Student: How does a small helical binder grip a site where greasy and charged side chains lie side by side on exposed strands?

Tutor: It has to cover the nonpolar ones while leaving the charged ones with water or a polar partner. Our target, a DUF2845 domain-containing protein from Gammaproteobacteria, poses that problem. All structures and changes in binding here are computed, not measured.

Student: These are the sequences.

Target: MQRIALSLTLLALATSAQASTLRCEKGIASTGDRTTEVASKCGEPIARDMLGYTLDAHGNNEFLVEERVYGPRNGMNYYLRFEGGRLKSVESKRGS

Starting binder: SAKEVYIEKLEEFKKQHPEYAQFAELAIKQIRREDVDDDKEFRETVKMIARYHGVPEDELEALLKSVEAAAQ

A model of the two together, with the target as the first chain:
């Protein structure tokens, strides 16, 4: 039981692939890039969703949180999280 | 510039629709952060924020048309 639970935990961690970059046709999208820089390198996203806002120290809305999805590329979709229009993370997931 | 037109029309929208002031203020803030004057990006950003804040589609469409008219 404990070995199965540890294996499932390791698999979950392995499936949470996080990256700071995404290689695109016209360049590498990196953390800190603005949405327009990513678009110039990677083209148009297949989806855009507003996820909400980050909060400041007083609990007020501060930065727009947007997710842009790129792909499919070799069966993978890439979920780019932008905060205040700057790339913060890239997560890859196998597409359907 | 496209940035100046969007900000102008968002300020007007805020005055006309104070119930959506949060939308207008956050959209202006986001547009001011952009370094590049990109009309398409501003339009998509305004649409996304407006829909998140529940701005009716007809009011959103009127706002976007006013931006297009002012940009000529």
């Amino acid at each position: 039981m404990q070995r199965i639970a540890l294996s499932l935990t390791l698999l979950a961690l392995a499936t949470s692939a996080q990256a700071s970059t995404l290689r695109c046709e016209k360049g590498i999208a990196s953390t800190g890039d603005r949405t327009t820089e990513v678009a110039s390198k990677c083209g148009e996203p297949i989806a855009r969703d507003m996820l909400g806002y980050t909060l400041d120290a007083h609990g007020n809305n501060e930065f727009l949180v947007e997710e842009r999805v790129y792909g499919p590329r070799n069966g993978m979709n890439y979920y780019l999280r932008f905060e205040g229009g700057r790339l913060k993370s890239v997560e890859s997931k196998r597409g359907s | 510039s496209a940035k100046e037109v969007y900000i102008e029309k968002l300020e007007e929208f805020k005055k006309q629709h104070p119930e959506y002031a949060q939308f207008a203020e956050l959209a202006i803030k986001q547009i001011r952060r952009e370094d590049v004057d990109d009309d398409k990006e501003f339009r998509e950003t305004v649409k996304m924020i407006a829909r998140y804040h529940g701005v009716p589609e007809d009011e959103l469409e009127a706002l976007l048309k006013s931006v297009e008219a002012a940009a000529q």

How do they meet?

Tutor: The binder's second helix sets Leu26 against target Tyr53 and Gln30 against Leu64, while Lys29 hydrogen-bonds to the backbone of Glu62. From its third helix, Met48, Ile49 and Tyr52 cover target Met50, and Glu41 forms salt bridges with Arg48 and Arg68. Each mutant is compared with its parent, the best design so far.

Student: We begin with four changes to the binder: glutamine 22 to aspartate, valine 36 to alanine, glutamate 44 to serine and glutamate 59 to isoleucine.

Tutor: Predicted binding is improved, and this becomes the parent. Ser44, in the third helix, hydrogen-bonds to target Arg48, which the glutamate only brushed. Asp22 grazes target Tyr53, while Ala36 and Ile59 make no lasting contact. Binder Leu26 also gains packing on Met50 and Leu64. This mutant alone cannot tell us which change matters.

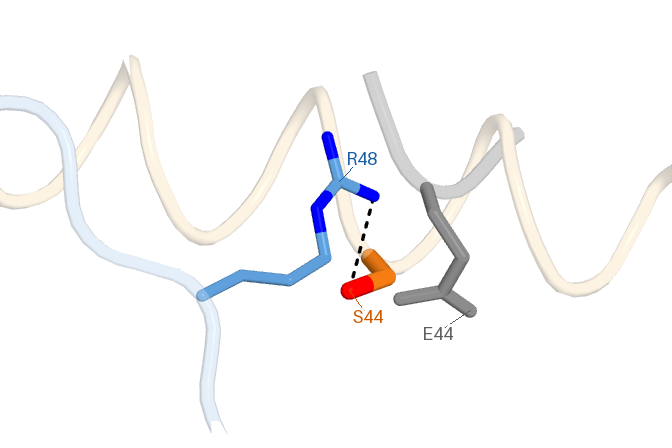
Glutamate 44 to serine beside target Arg48, with the old side chain gray, the new one orange and target residues blue. These views use one predicted model apiece and draw its polar contacts as dashes; the discussion ignores those that don't recur across predictions.

Student: What about lysine 29 to methionine with glutamine 30 to leucine?

Tutor: Predicted binding is sharply reduced, and no reliable placement emerges. Methionine cannot donate the lysine's hydrogen bond to the target backbone at Glu62. That may be the cost, though the residue resting on Leu64 changes too.

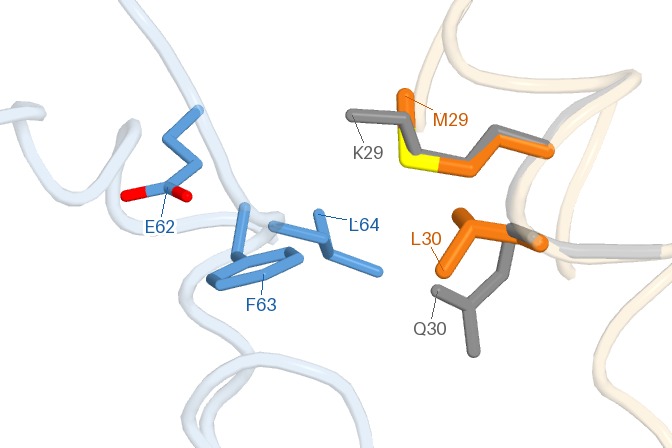
Lysine 29 to methionine and glutamine 30 to leucine, laid onto the parent's pose near target Glu62, Phe63 and Leu64.

Student: Aspartate 22 to glutamate, with isoleucine 49 to lysine?

Tutor: The modelled interface deteriorates badly, leaving the binder's position uncertain. In the parent, Ile49 lies against target Met50, a nonpolar neighbor that probably suits a charge poorly. The change near Tyr53 could also contribute.

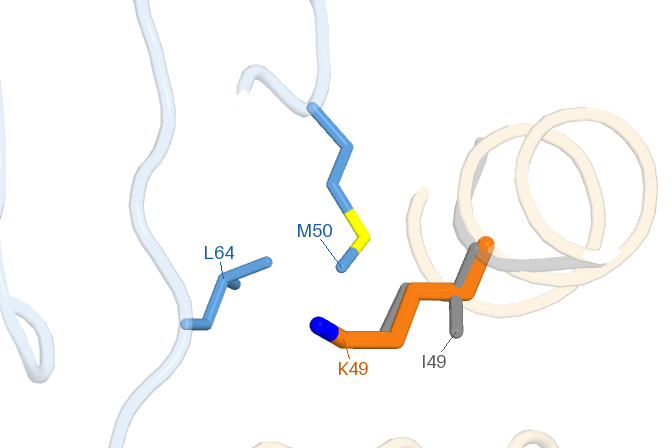
Isoleucine 49 to lysine, overlaid on the parent's pose by target Met50 and Leu64.

Student: And aspartate 22 to tryptophan, with isoleucine 49 to aspartate?

Tutor: Again predicted binding is greatly reduced, with no dependable pose. Burying either charge against target Met50 would mean stripping away its water without compensation. Still, both mutants also replace Asp22, so neither isolates position 49.

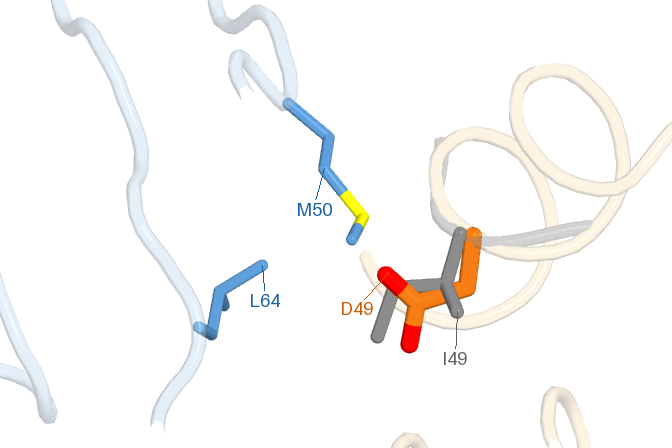
Isoleucine 49 to aspartate, overlaid on the parent's pose by target Met50 and Leu64.

Student: Suppose we take isoleucine 49 to phenylalanine and tyrosine 52 to valine.

Tutor: The modelled interface deteriorates severely, and the binder finds no convincing seat. Both original residues cover target Met50, with Tyr52 also lying over Gly52. Glycine leaves room for a flat ring that valine cannot supply, and phenylalanine may crowd position 49. Nonpolar character alone seems insufficient.

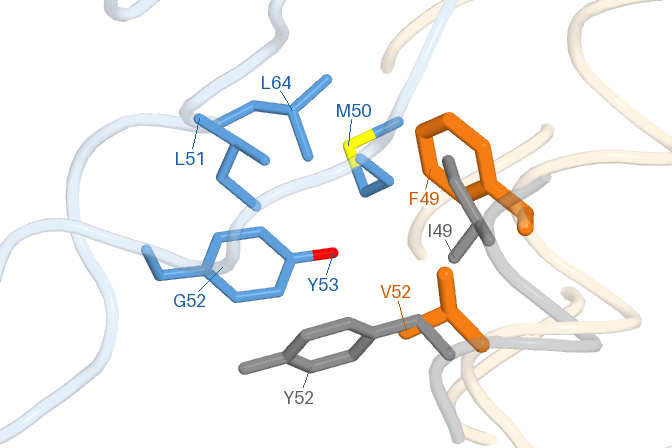
Isoleucine 49 to phenylalanine and tyrosine 52 to valine near target Met50, Gly52, Tyr53 and Leu64.

Student: What does aspartate 22 to threonine do alone?

Tutor: It reduces predicted binding greatly. The faint touch on target Tyr53 disappears, and binder Leu26 leaves Met50 and Leu64, although Glu41 gains a hydrogen bond to Thr35. Such a marginal contact hardly explains the loss. Aspartate often stabilizes the start of a helix, so it may help position the second helix.

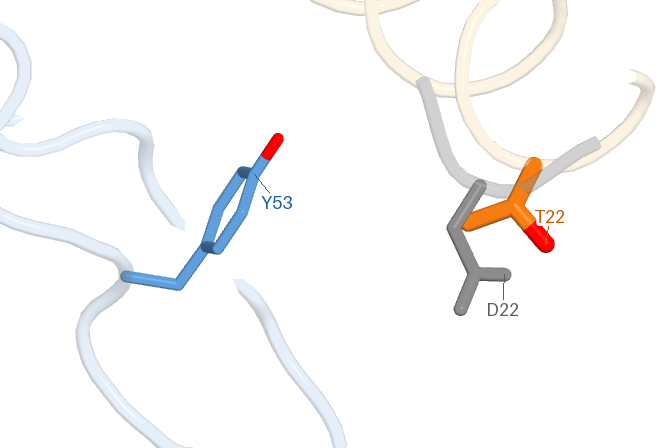
Aspartate 22 to threonine beside target Tyr53.

Student: Arginine 33 to asparagine?

Tutor: The modelled interface improves, giving a new parent. At the end of the second helix, arginine hydrogen-bonded to the backbone of target Gly84, whereas Asn33 makes a backbone hydrogen bond with target Arg34. Removing a positive charge near that arginine may ease repulsion.

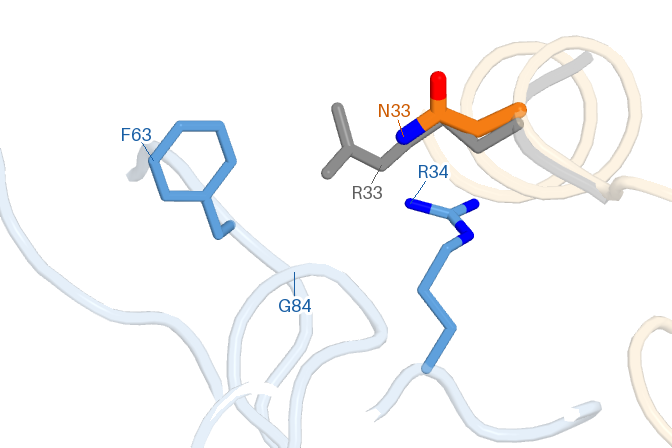
Arginine 33 to asparagine near target Arg34, Phe63 and Gly84.

Student: How does histidine 53 to methionine fare?

Tutor: Predicted binding is much reduced. Binder His53, in the third helix, packs against target Met50 and Tyr53 and hydrogen-bonds to that tyrosine. Methionine merely skims Tyr53 and Asn61, and binder Lys29 shifts its bond from Glu62 to Asn61. A ring that both packs and hydrogen-bonds appears valuable here.

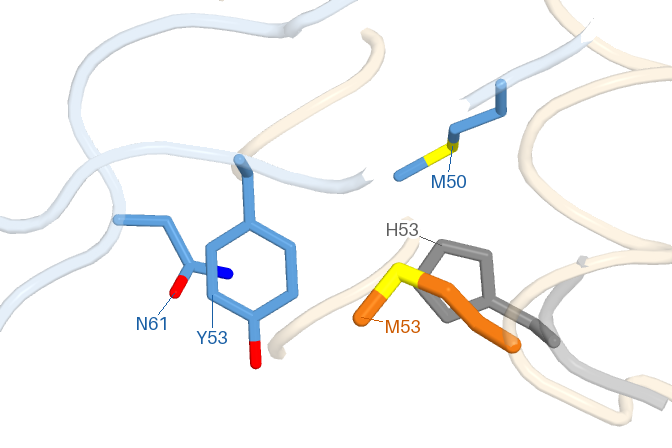
Histidine 53 to methionine near target Met50, Tyr53 and Asn61.

Student: Glutamate 34 to asparagine, together with methionine 48 to phenylalanine?

Tutor: The modelled interface deteriorates markedly. Asn34, in a loop, trades light contact with target Thr35 and Thr36 for light contact with Arg34. Phe48 keeps methionine's partners, but the binder shifts, pulling Leu26 off Met50 and Leu64 and breaking Lys29's bond to Glu62. Perhaps the rigid ring fits less readily than a flexible chain, though either change could be responsible.

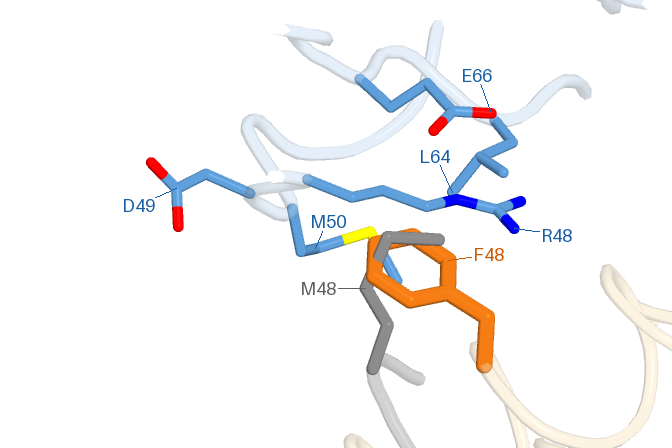
Methionine 48 to phenylalanine among target Arg48, Asp49, Met50, Leu64 and Glu66.

Student: Leucine 26 to lysine?

Tutor: Predicted binding is reduced. Leucine reaches target Met50, Tyr53 and Leu64, while lysine keeps only Tyr53. Binder Ile49 picks up Leu64, but a charge beside this nonpolar patch is plausibly unwelcome.

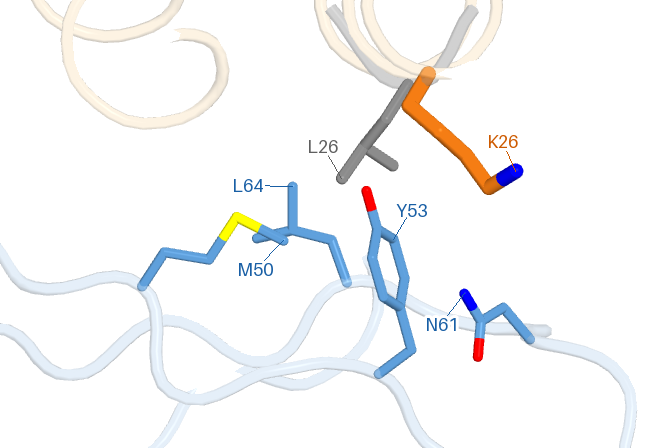
Leucine 26 to lysine near target Met50, Tyr53, Asn61 and Leu64.

Student: What happens with serine 44 to valine?

Tutor: There is a large reduction in predicted binding. Valine has no hydroxyl, so the hydrogen bond to target Arg48 gives way to a glancing touch. Binder Leu26 also slips off Met50 and Leu64. The arginine seems to need a polar partner here.

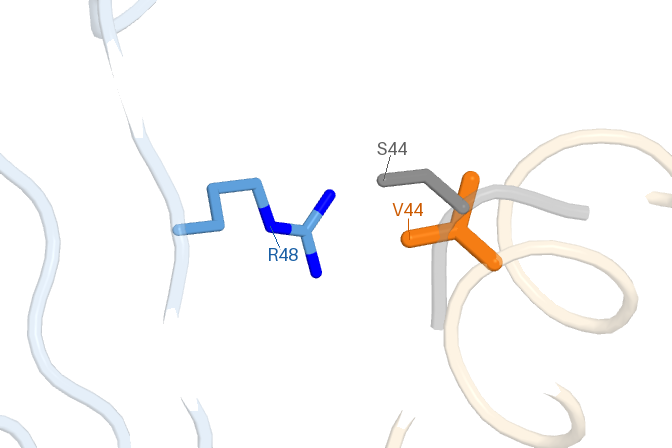
Serine 44 to valine beside target Arg48.

Student: And leucine 26 to valine?

Tutor: The modelled interface deteriorates. The shorter side chain holds target Tyr53 but loses Met50 and Leu64, and binder His53 stops packing on the tyrosine. Valine is uncharged, so charge cannot be the whole story at this position.

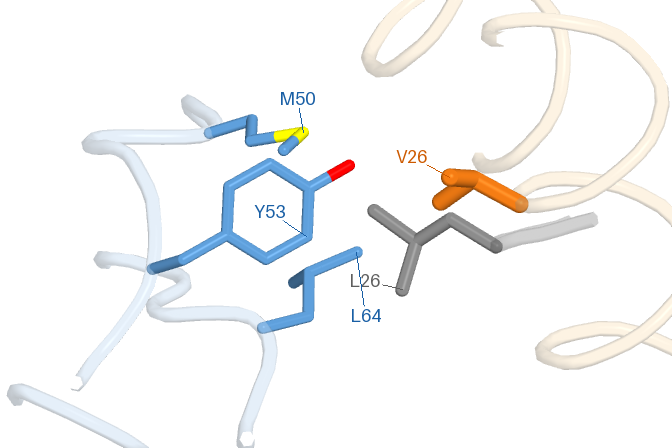
Leucine 26 to valine near target Met50, Tyr53 and Leu64.

Student: What if leucine 26 to valine comes with lysine 29 to leucine?

Tutor: Predicted binding is then heavily reduced. Val26 again keeps only target Tyr53, and Leu29 gives up both the hydrogen bond to Glu62 and the packing on Phe63. Since valine alone costs less, this points to Lys29, whose long chain can deliver an amine to the target backbone.

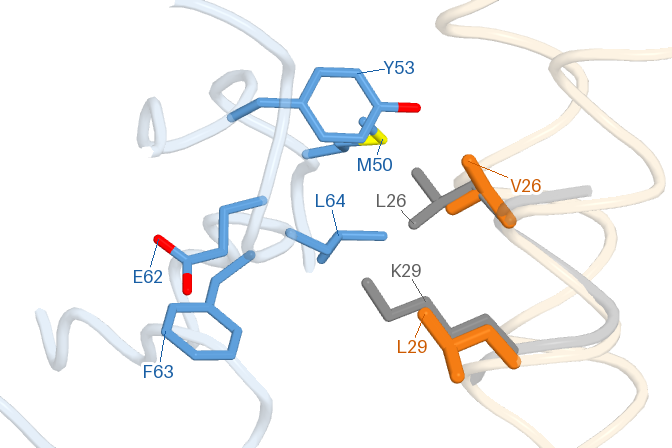
Leucine 26 to valine and lysine 29 to leucine near target Met50, Tyr53, Glu62, Phe63 and Leu64.

Student: Lysine 29 to histidine, with glutamate 41 to methionine?

Tutor: The modelled interface deteriorates drastically, with no trustworthy arrangement. Methionine cannot form salt bridges with target Arg48 and Arg68, and histidine may be too short to reach the Glu62 backbone. Their effects cannot be separated.

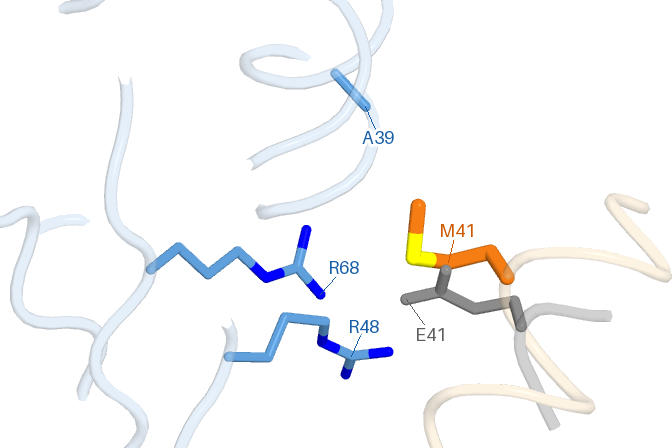
Glutamate 41 to methionine near target Ala39, Arg48 and Arg68.

Student: Consider aspartate 22 to glutamate, leucine 26 to glutamate, lysine 29 to valine and glutamate 41 to arginine.

Tutor: Predicted binding is far lower, and the docking is unresolved. In the parent's pose, Arg41 would face the target's arginines, Glu26 would bring charge to the nonpolar patch, and Val29 would lack the bonding amine. Any of these, or losing Asp22, might matter.

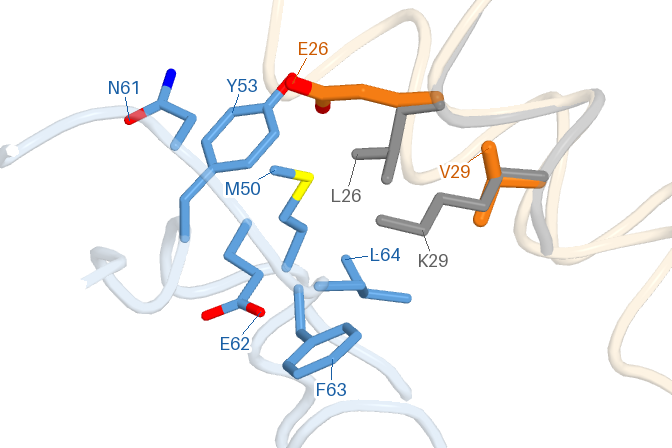
Leucine 26 to glutamate and lysine 29 to valine, laid onto the parent's pose near target Met50, Tyr53, Glu62 and Leu64.

Student: How about aspartate 22 to asparagine, leucine 26 to phenylalanine, glutamate 34 to arginine and glutamate 41 to alanine?

Tutor: A steep deterioration of the modelled interface follows, without a credible pose. Every change removes an acid or adds bulk, and Ala41 cannot pair with target Arg48 or Arg68. That loss is a reasonable suspect, but it is not isolated.

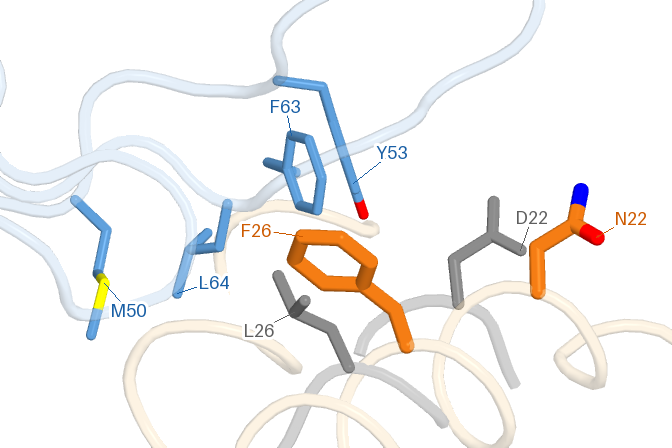
Aspartate 22 to asparagine and leucine 26 to phenylalanine near target Met50, Tyr53, Phe63 and Leu64.

Student: Serine 44 to glutamate, restoring the starting residue?

Tutor: Predicted binding is strongly reduced. Despite its complementary charge, glutamate only brushes target Arg48, and binder Asp35 loses a hydrogen bond to Thr36. Together with the valine result, this suggests that serine's short reach places a hydroxyl just where the arginine can use it.

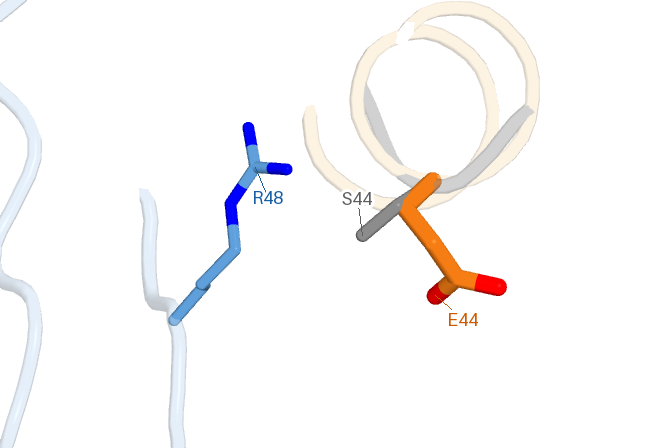
Serine 44 to glutamate beside target Arg48.

Student: Leucine 26 to proline, with glutamate 34 to histidine?

Tutor: Predicted binding is improved, and both changes are kept. His34 packs on target Thr36, which glutamate scarcely reached. Binder Asp35 now packs there too, Glu41 adds a backbone hydrogen bond with Arg48, and Ile49 gains Leu64. Pro26 keeps only Tyr53, just as lysine and valine did, so its contacts don't explain the gain. The histidine may compensate, or proline may reshape the helix helpfully.

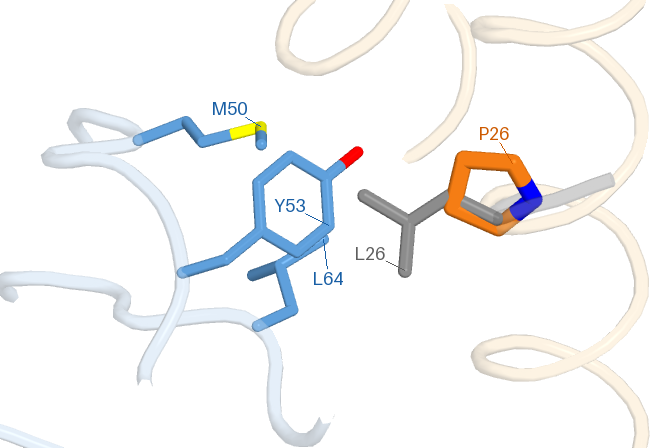
Leucine 26 to proline near target Met50, Tyr53 and Leu64.

Student: Which design comes out best?

Tutor: That one, with a confidently modelled interface and predicted binding much improved over the start. It carries Asp22, Pro26, Asn33, His34, Ala36, Ser44 and Ile59.

Final binder: SAKEVYIEKLEEFKKQHPEYADFAEPAIKQIRNHDADDDKEFRSTVKMIARYHGVPEDILEALLKSVEAAAQ

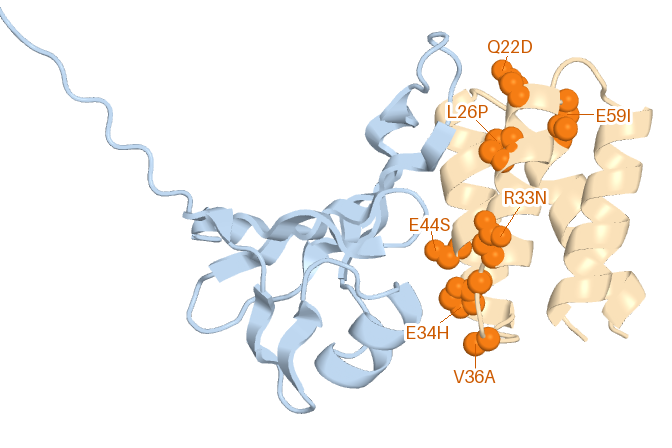
The final complex, with the target pale blue, the binder pale orange and side chains that differ from the start as orange spheres.

Student: So what does this target want from a binder?

Tutor: The predictions favor nonpolar cover for target Met50 and Leu64, bordered by well-placed polar groups. Binder Met48, Ile49 and Tyr52 supply the cover, though they are only changed in combinations. Target Arg48 is best met by a small hydroxyl at binder position 44, with an acid at 41 that also reaches Arg68. Keep Lys29 for the Glu62 backbone, His53 for target Tyr53, Asp22 in the second helix and neutral Asn33 near Arg34. Pro26 and His34 are supported only as a pair.

The predictions discourage charge against the nonpolar patch, and swapping a hydrogen-bonding side chain for a greasy one at 29, 44 or 53.